Side-chain substitutions in a minibinder against General stress protein 26

The target was General stress protein 26 from Micromonospora, or possibly one domain of it. Its modeled binding site combined a helical patch rich in proline and tryptophan, neighboring strands with largely nonpolar side chains, and a polar, charged rim.

Target sequence: MSSDRPRSDDVRRRVTELVRAARTCVLTTFGLDGRLVGRPMLLQQAEFDGDLWFFAYADSTKVRQIRVNPEVNAAFPDHGNQAWVSLSGTAQEAYDPERARRLWSPPLWIWFPDGPATSGLTLLRVRVSSAVHWDAPGGSRLDLLDPARGKVPERPPRPARNREVRF

Starting binder, 84 residues long: MSDEELDLLEDYDPDMSLDEFDEHVDMLLDAMAEGNLRAMDIFFNYGFKAADDPEVFERLKKAFRKYLEWRKENLGEDPKEYLV

The two are predicted to dock like this:
């Protein structure tokens, strides 16, 4: 039964797992001069259904840039899973008081002193159109320096697998 | 900071003294200032675990605000542009 599922469903499931585990990413936007600009962002831990969510100040540079050109990329490593993820899509301001409360987590009080109703707070919704991930194959690591085994692999370990999915 | 040192900080102890808490937070923020992503993860876990204790949480917020000012003064970074 499960062996008949399309590969895109497997890739979507893996991207969902990696996004759910992520706390931060580099969010890249287009500057007004056309250059790419990146910065670290807290990724809100909601169930990934094709959207990424970020709290931001509405008067921040990134929000002004998104208003002009909504194309963005969010990328992050996952050291615990030996993986990398890159998500491309479009961003828009999507503040909604109910969603802000649902997405709220305790560390955000550090930036937003009045909570989800803080003046100047907005939510950024990134609608992901494509995602790529790179995972370590097999999950085993070759020990090239283990004297007890006394050997070196004749070829390098297989590179991490690259999978792409469209949303 | 070494992974061995981070291992010692990773287990949040709710019974630690306020002085011990401040020391742990300062060590995490120092490592974050050097770009240590594992220290950042541990720091945010402290935020989740400390949230139920208002005195501890206020100390965490105060320390992080000092760190944001340090980034502004030394890196030119607007606090509204870091992580939010």
């Amino acid at each position: 039964m499960s062996s008949d599922r399309p590969r895109s469903d497997d890739v979507r499931r893996r991207v969902t797992e990696l996004v759910r585990a992520a706390r931060t990413c580099v969010l890249t936007t287009f500057g007004l001069d056309g250059r790419l600009v990146g910065r670290p962002m807290l990724l809100q831990q909601a169930e990934f259904d094709g959207d990424l969510w970020f709290f931001a100040y509405a008067d921040s540079t990134k929000v002004r840039q998104i208003r002009v050109n909504p194309e963005v990329n969010a990328a992050f490593p996952d050291h615990g899973n030996q993986a990398w993820v890159s998500l491309s899509g479009t961003a828009q301001e999507a503040y909604d008081p109910e969603r802000a409360r649902r997405l709220w987590s305790p560390p955000l009080w550090i930036w937003f002193p009045d909570g989800p109703a803080t003046s100047g707070l907005t939510l950024l919704r990134v609608r992901v159109s494509s995602a790529v991930h790179w995972d370590a194959p097999g999950g085993s690591r070759l020990d090239l320096l283990d004297p007890a085994r006394g050997k070196v692999p004749e070829r390098p370990p297989r590179p991490a697998r690259n999978r792409e999915v469209r949303f | 900071m070494s992974d061995e040192e981070l291992d010692l900080l990773e287990d949040y102890d709710p019974d630690m003294s306020l002085d011990e808490f401040d020391e742990h937070v300062d060590m995490l923020l120092d490592a974050m200032a050097e770009g240590n992503l594992r220290a950042m993860d541990i720091f945010f876990n402290y935020g989740f675990k400390a949230a139920d204790d208002p005195e501890v949480f206020e100390r965490l917020k105060k320390a992080f605000r000092k760190y944001l000012e340090w980034r502004k003064e030394n890196l030119g970074e607007d606090p509204k542009e870091y992580l939010v």

All structures and binding outcomes described here were computed from models of the two proteins together, and none was measured.

In the starting complex, binder helices 3 and 4 lay against the target's helical patch, P106 to W111. The binder's C-terminal tail ran along target strand residues P40 to L42 and reached the rim at D59 to K62. Each variant was built from, and compared with, the best design so far, called the incumbent.

The first variant, Y82->F + L83->I, was far less likely to bind, by the model. In the original tail, Y82 rested on target P40, while L83 formed backbone hydrogen bonds with the target strand and nestled among its side chains and target W111. The variant could not be placed reliably. Isoleucine branches close to the backbone and may have fitted poorly, but its effect could not be separated from the loss of the tyrosine hydroxyl.

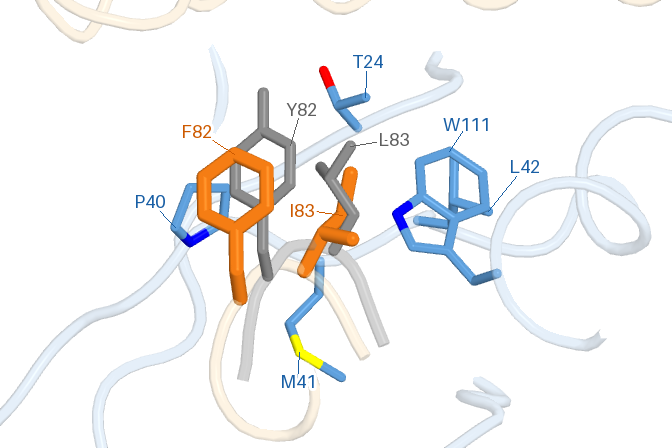
Binder Y82->F + L83->I near target P40, M41, L42 and W111, with old side chains in gray, new ones in orange and target residues in blue. Here and below, any dashes link polar atoms that lie close in one sampled model; the discussion ignores those that don't recur across predictions.

E81->V, also in the tail, brought a large predicted loss. The glutamate had hydrogen-bonded to target T61 and formed a salt bridge with target K62. Valine's side chain can do neither, which plausibly explains why the model found no dependable binding arrangement.

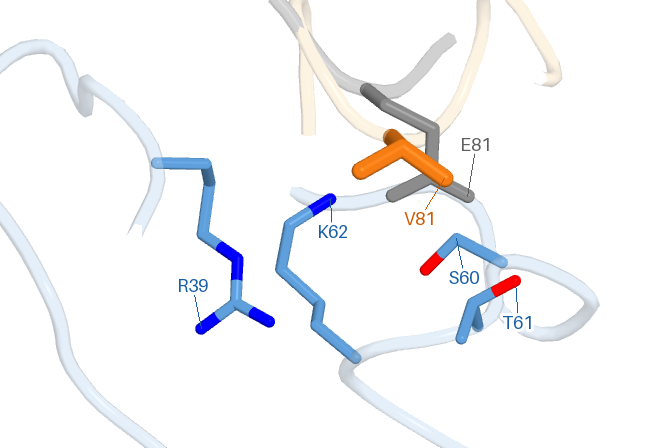
Binder E81->V beside target R39, S60, T61 and K62.

F64->I + V84->W was computed to be highly unfavorable. Binder F64, on helix 4, had covered target I110 and W111, and the terminal V84 had sat among target Y57, W111 and F112. Tryptophan may have been too bulky there, or isoleucine too short on the helix, but the modeled complex was too uncertain to tell.

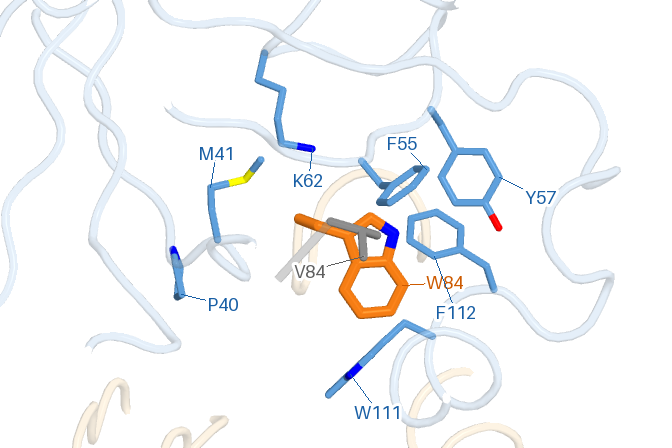
Binder V84->W among target F55, Y57, K62, W111 and F112.

For R65->W + E81->L, the predicted effect was strongly negative. R65 on binder helix 4 had only grazed target W109 and I110, whereas binder E81 had been closely engaged with the polar rim. No trustworthy new contacts emerged. A nonpolar residue at position 81 again looked a likely cause, although the tryptophan may have contributed.

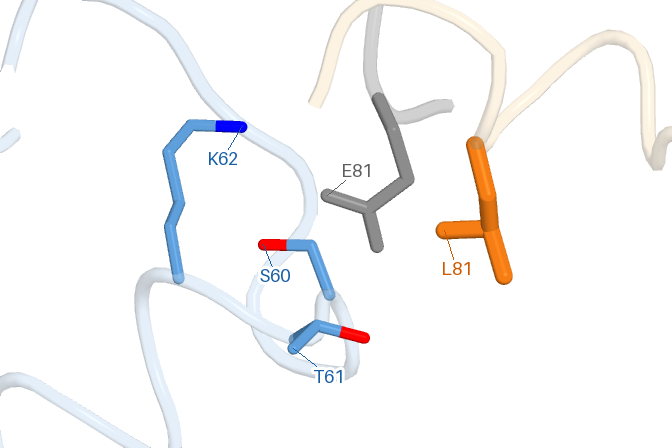
Binder E81->L beside target S60, T61 and K62.

D41->L + K61->R was predicted to weaken binding greatly. D41 on binder helix 3 had formed a salt bridge with target R23, and K61 on helix 4 had lain against target W109 and I110. Leucine removed the negative charge, and arginine put a broader charged group by a nonpolar surface. Either could have mattered, and the binder's placement was unresolved.

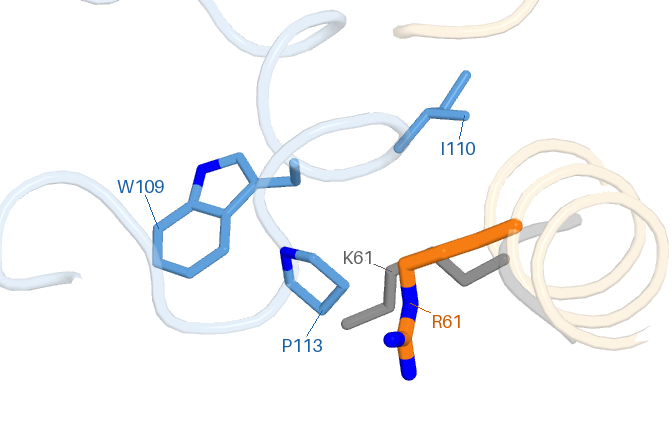
Binder K61->R near target W109, I110 and P113.

L60->Y gave a predicted gain. The leucine, on binder helix 4, had made no consistent contact with the target, and the tyrosine just brushed target I110. Binder R65 also settled against I110, while the binder lost the D41 salt bridge, the contact of K61 with target W109, and a backbone hydrogen bond from K80 to target K62. These changes did not readily explain the gain, though the larger ring may have adjusted how the helices sat. The Y60 design became the incumbent.

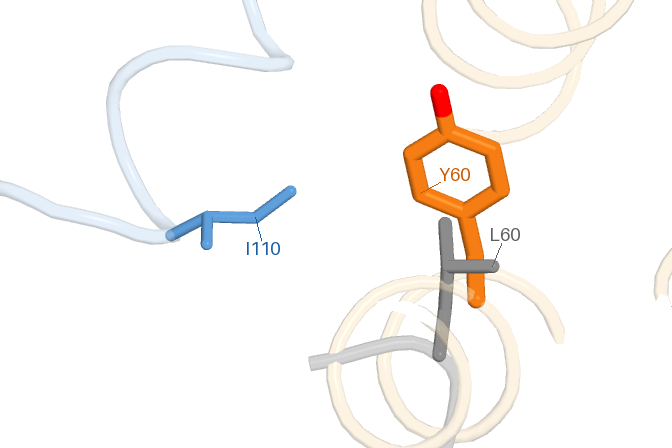
Binder L60->Y next to target I110.

On that background, E81->Q + L83->E produced a steep predicted loss. Glutamine could still offer hydrogen bonds to target T61 but lacked the charge to pair with target K62. Glutamate at binder position 83 introduced a charge where leucine had met target P40, M41, L42 and W111. Both were plausible liabilities, but there was no reliable complex in which to check them.

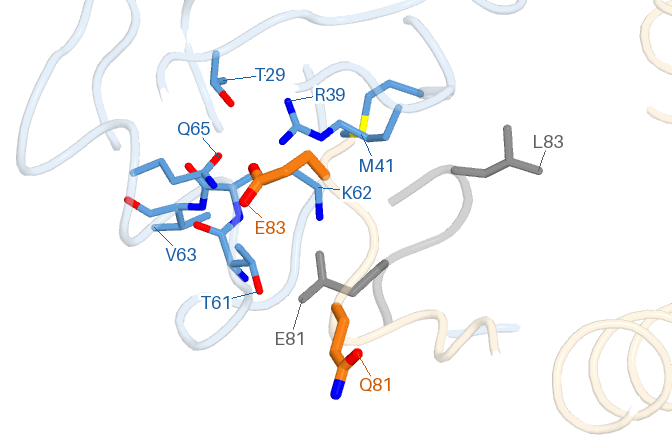
Binder E81->Q + L83->E, superimposed on the earlier design's pose, with target R39, M41, T61 and K62.

With F48->L + F57->Y, the design was much less likely to bind, by the model. On binder helix 3, F48 had spanned target S105, P106 and P107, but leucine reached only P106. On helix 4, the new tyrosine hydrogen-bonded to the backbone of target P106 but gave up the phenylalanine's contact with target W109. Binder R65 also lost a hydrogen bond to the backbone of W109. Aromatic faces stack well on prolines, so reduced coverage may have outweighed the new bond.

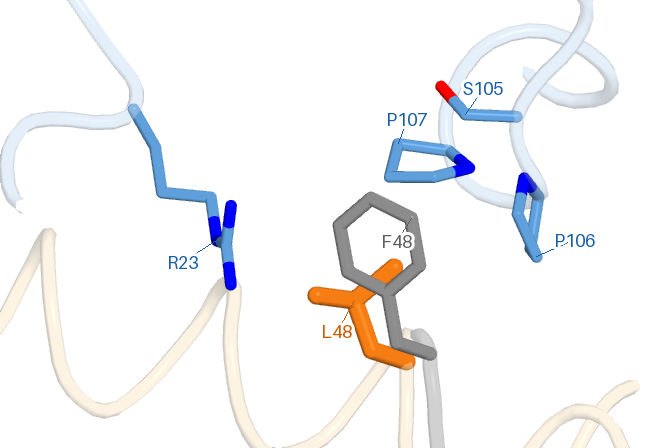
Binder F48->L with target R23, S105, P106 and P107.

The predicted effect of F44->Q + E81->T was sharply negative. F44 on binder helix 3 had contacted target T24, L42 and P107, whereas glutamine lay against target R23 and L42. In the tail, threonine scarcely reached target K62 and made none of the glutamate's polar bonds. Binder K80 lost its salt bridge with target D59, and binder R65 its hold on the helical patch. Both nonpolar and polar contacts had eroded, so neither substitution could be blamed alone.

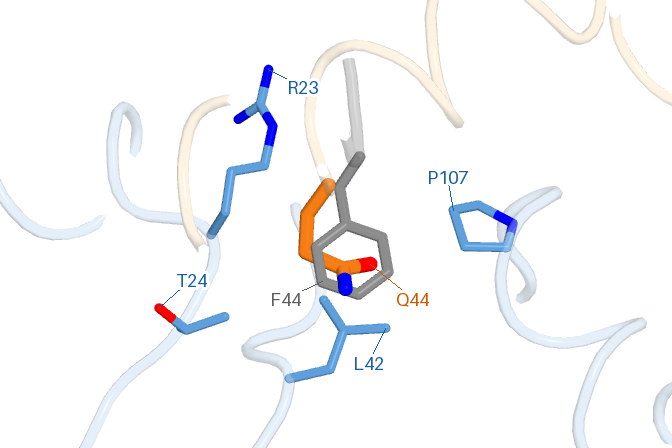
Binder F44->Q with target R23, T24, L42 and P107.

Y82->V by itself was computed to be very unfavorable. The tyrosine had rested on target P40 and made a backbone hydrogen bond to target W111, while valine merely skimmed W111. The neighboring binder L83 lost its backbone bond to target P40 and its contact with target L42. Farther away, binder R65 left target I110 and binder F48 picked up target Q44. The ring at position 82 therefore seemed to help hold the tail against the strand.

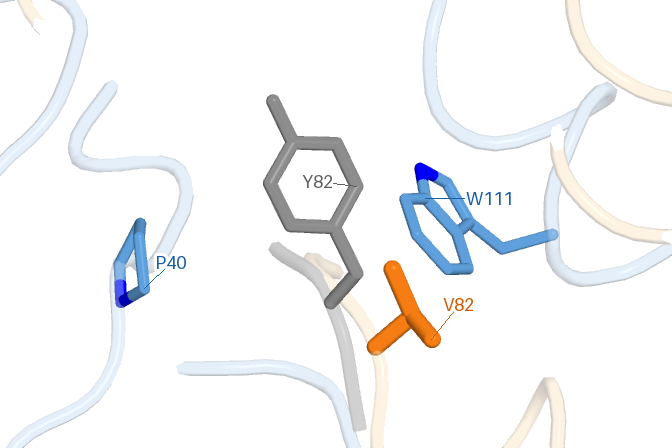
Binder Y82->V beside target P40 and W111.

A large predicted loss followed from P79->M + L83->Y. In the tail, methionine leaned on target W111, replacing the backbone hydrogen bond that proline had made to it. Tyrosine kept the backbone pairing with the strand but lost leucine's packing against target M41 and L42. Although binder K80 regained its bond to target K62, binder E81 lost its salt bridge and R65 its contacts with the helical patch. The tail may have missed proline's rigidity, or the hydroxyl may have suited the nonpolar pocket poorly.

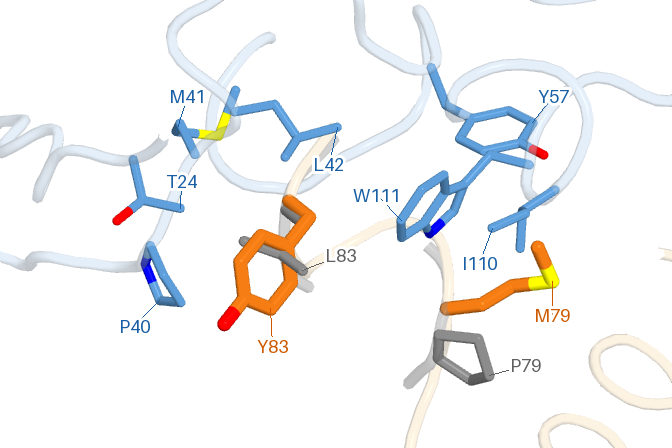
Binder P79->M + L83->Y with target P40, M41, L42 and W111.

L83->F alone left predicted binding about the same. Phenylalanine preserved leucine's backbone bonds and nonpolar contacts and also reached target T24. Binder K61 returned to target W109, and binder K80 to target K62. The pocket apparently had room for a nonpolar ring, but the added contacts brought no clear benefit, and the incumbent kept its leucine.

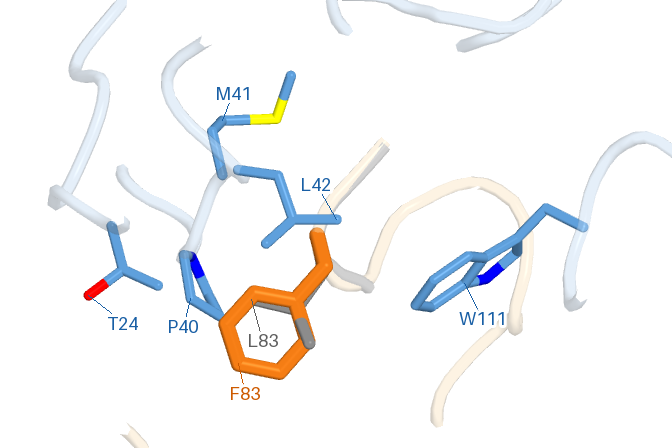
Binder L83->F among target T24, P40, M41, L42 and W111.

L37->M + K61->V was predicted to strengthen binding. On binder helix 3, L37 had lightly touched target H79, and methionine found no lasting partner. On helix 4, valine lay against target I110 just as lysine had. The contacts thus offered little explanation, though a compact, uncharged side chain may have better suited that nonpolar neighbor. Both substitutions joined Y60 in the incumbent, their separate effects unknown.

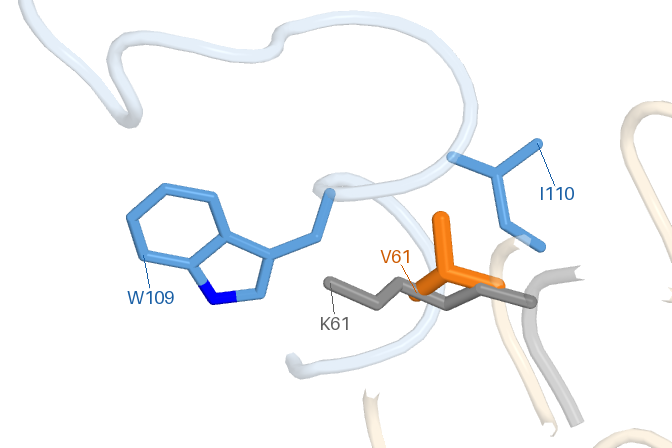
Binder K61->V next to target W109 and I110.

N45->D, on binder helix 3, was computed to be roughly neutral. The asparagine's hydrogen bond to target R23 became a salt bridge. Pairing charges at a protein surface often does little more than repay the cost of displacing water, which may have been the case here. The incumbent retained N45.

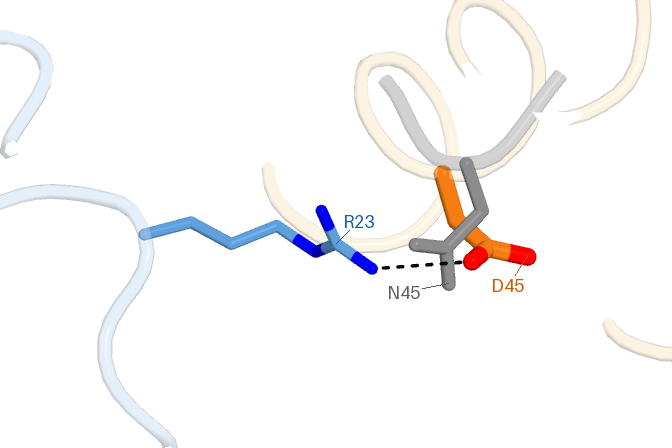
Binder N45->D beside target R23.

For F64->M + L83->F, the predicted effect was positive. Methionine on helix 4 maintained the contacts with target I110 and W111, phenylalanine in the tail again added target T24, and binder Y60 now pressed against target I110. Since L83->F had been neutral earlier, the flexible methionine may have let the helix fit more closely, but it was never tested alone and the two may have acted together. Both were carried forward.

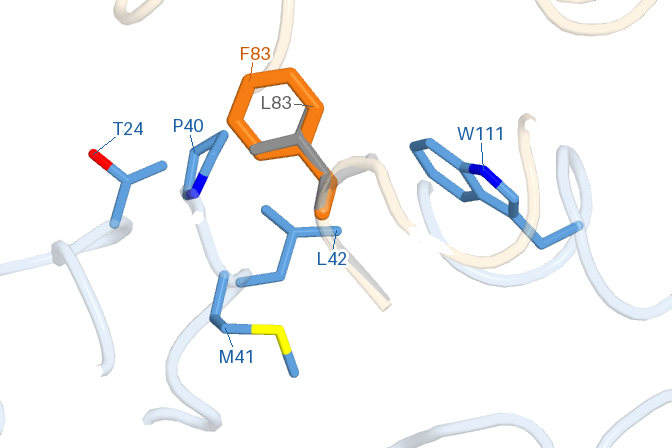
Binder L83->F, made together with F64->M, among target T24, P40, M41, L42 and W111.

The best design overall carried L37->M + L60->Y + K61->V + F64->M + L83->F. By the model, it was far more likely to bind than the starting design, and its interface was predicted with confidence.

Final binder sequence: MSDEELDLLEDYDPDMSLDEFDEHVDMLLDAMAEGNMRAMDIFFNYGFKAADDPEVFERYVKAMRKYLEWRKENLGEDPKEYFV

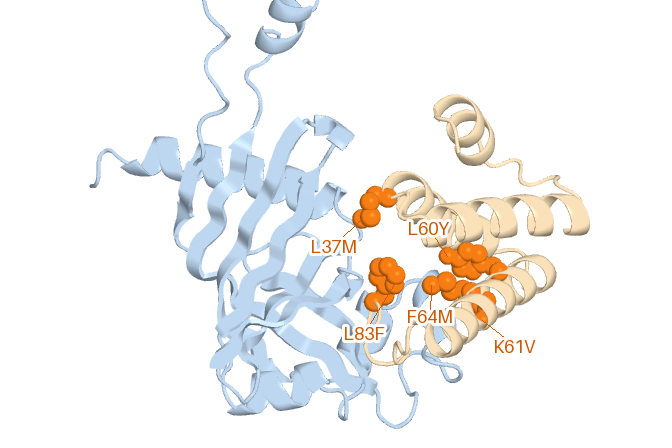
The whole final complex, with the target in pale blue, the binder in pale orange and side chains that differ from the start as orange spheres.

Against this target, the predictions favored broad nonpolar coverage of the helical patch. Aromatic binder residues F44, F48 and F57 covered the region around target P106 and P107. Binder Y60, V61 and M64 gathered around target I110, with binder R65 hydrogen-bonding to the target backbone nearby. Facing target R23, binder position 45 accepted either asparagine or aspartate.

In the binder's tail, the predictions favored glutamate at 81 for target T61 and K62, tyrosine at 82 against target P40, and leucine or phenylalanine at 83, where the backbone paired with the target strand. Binder P79, K80 and V84 supplied flanking backbone hydrogen bonds. The clearest changes to avoid were valine at 81 or 82. Paired substitutions argued, less directly, against removing the rings at binder positions 44 and 48, placing a polar or beta-branched side chain at 83, or adding bulk at 84.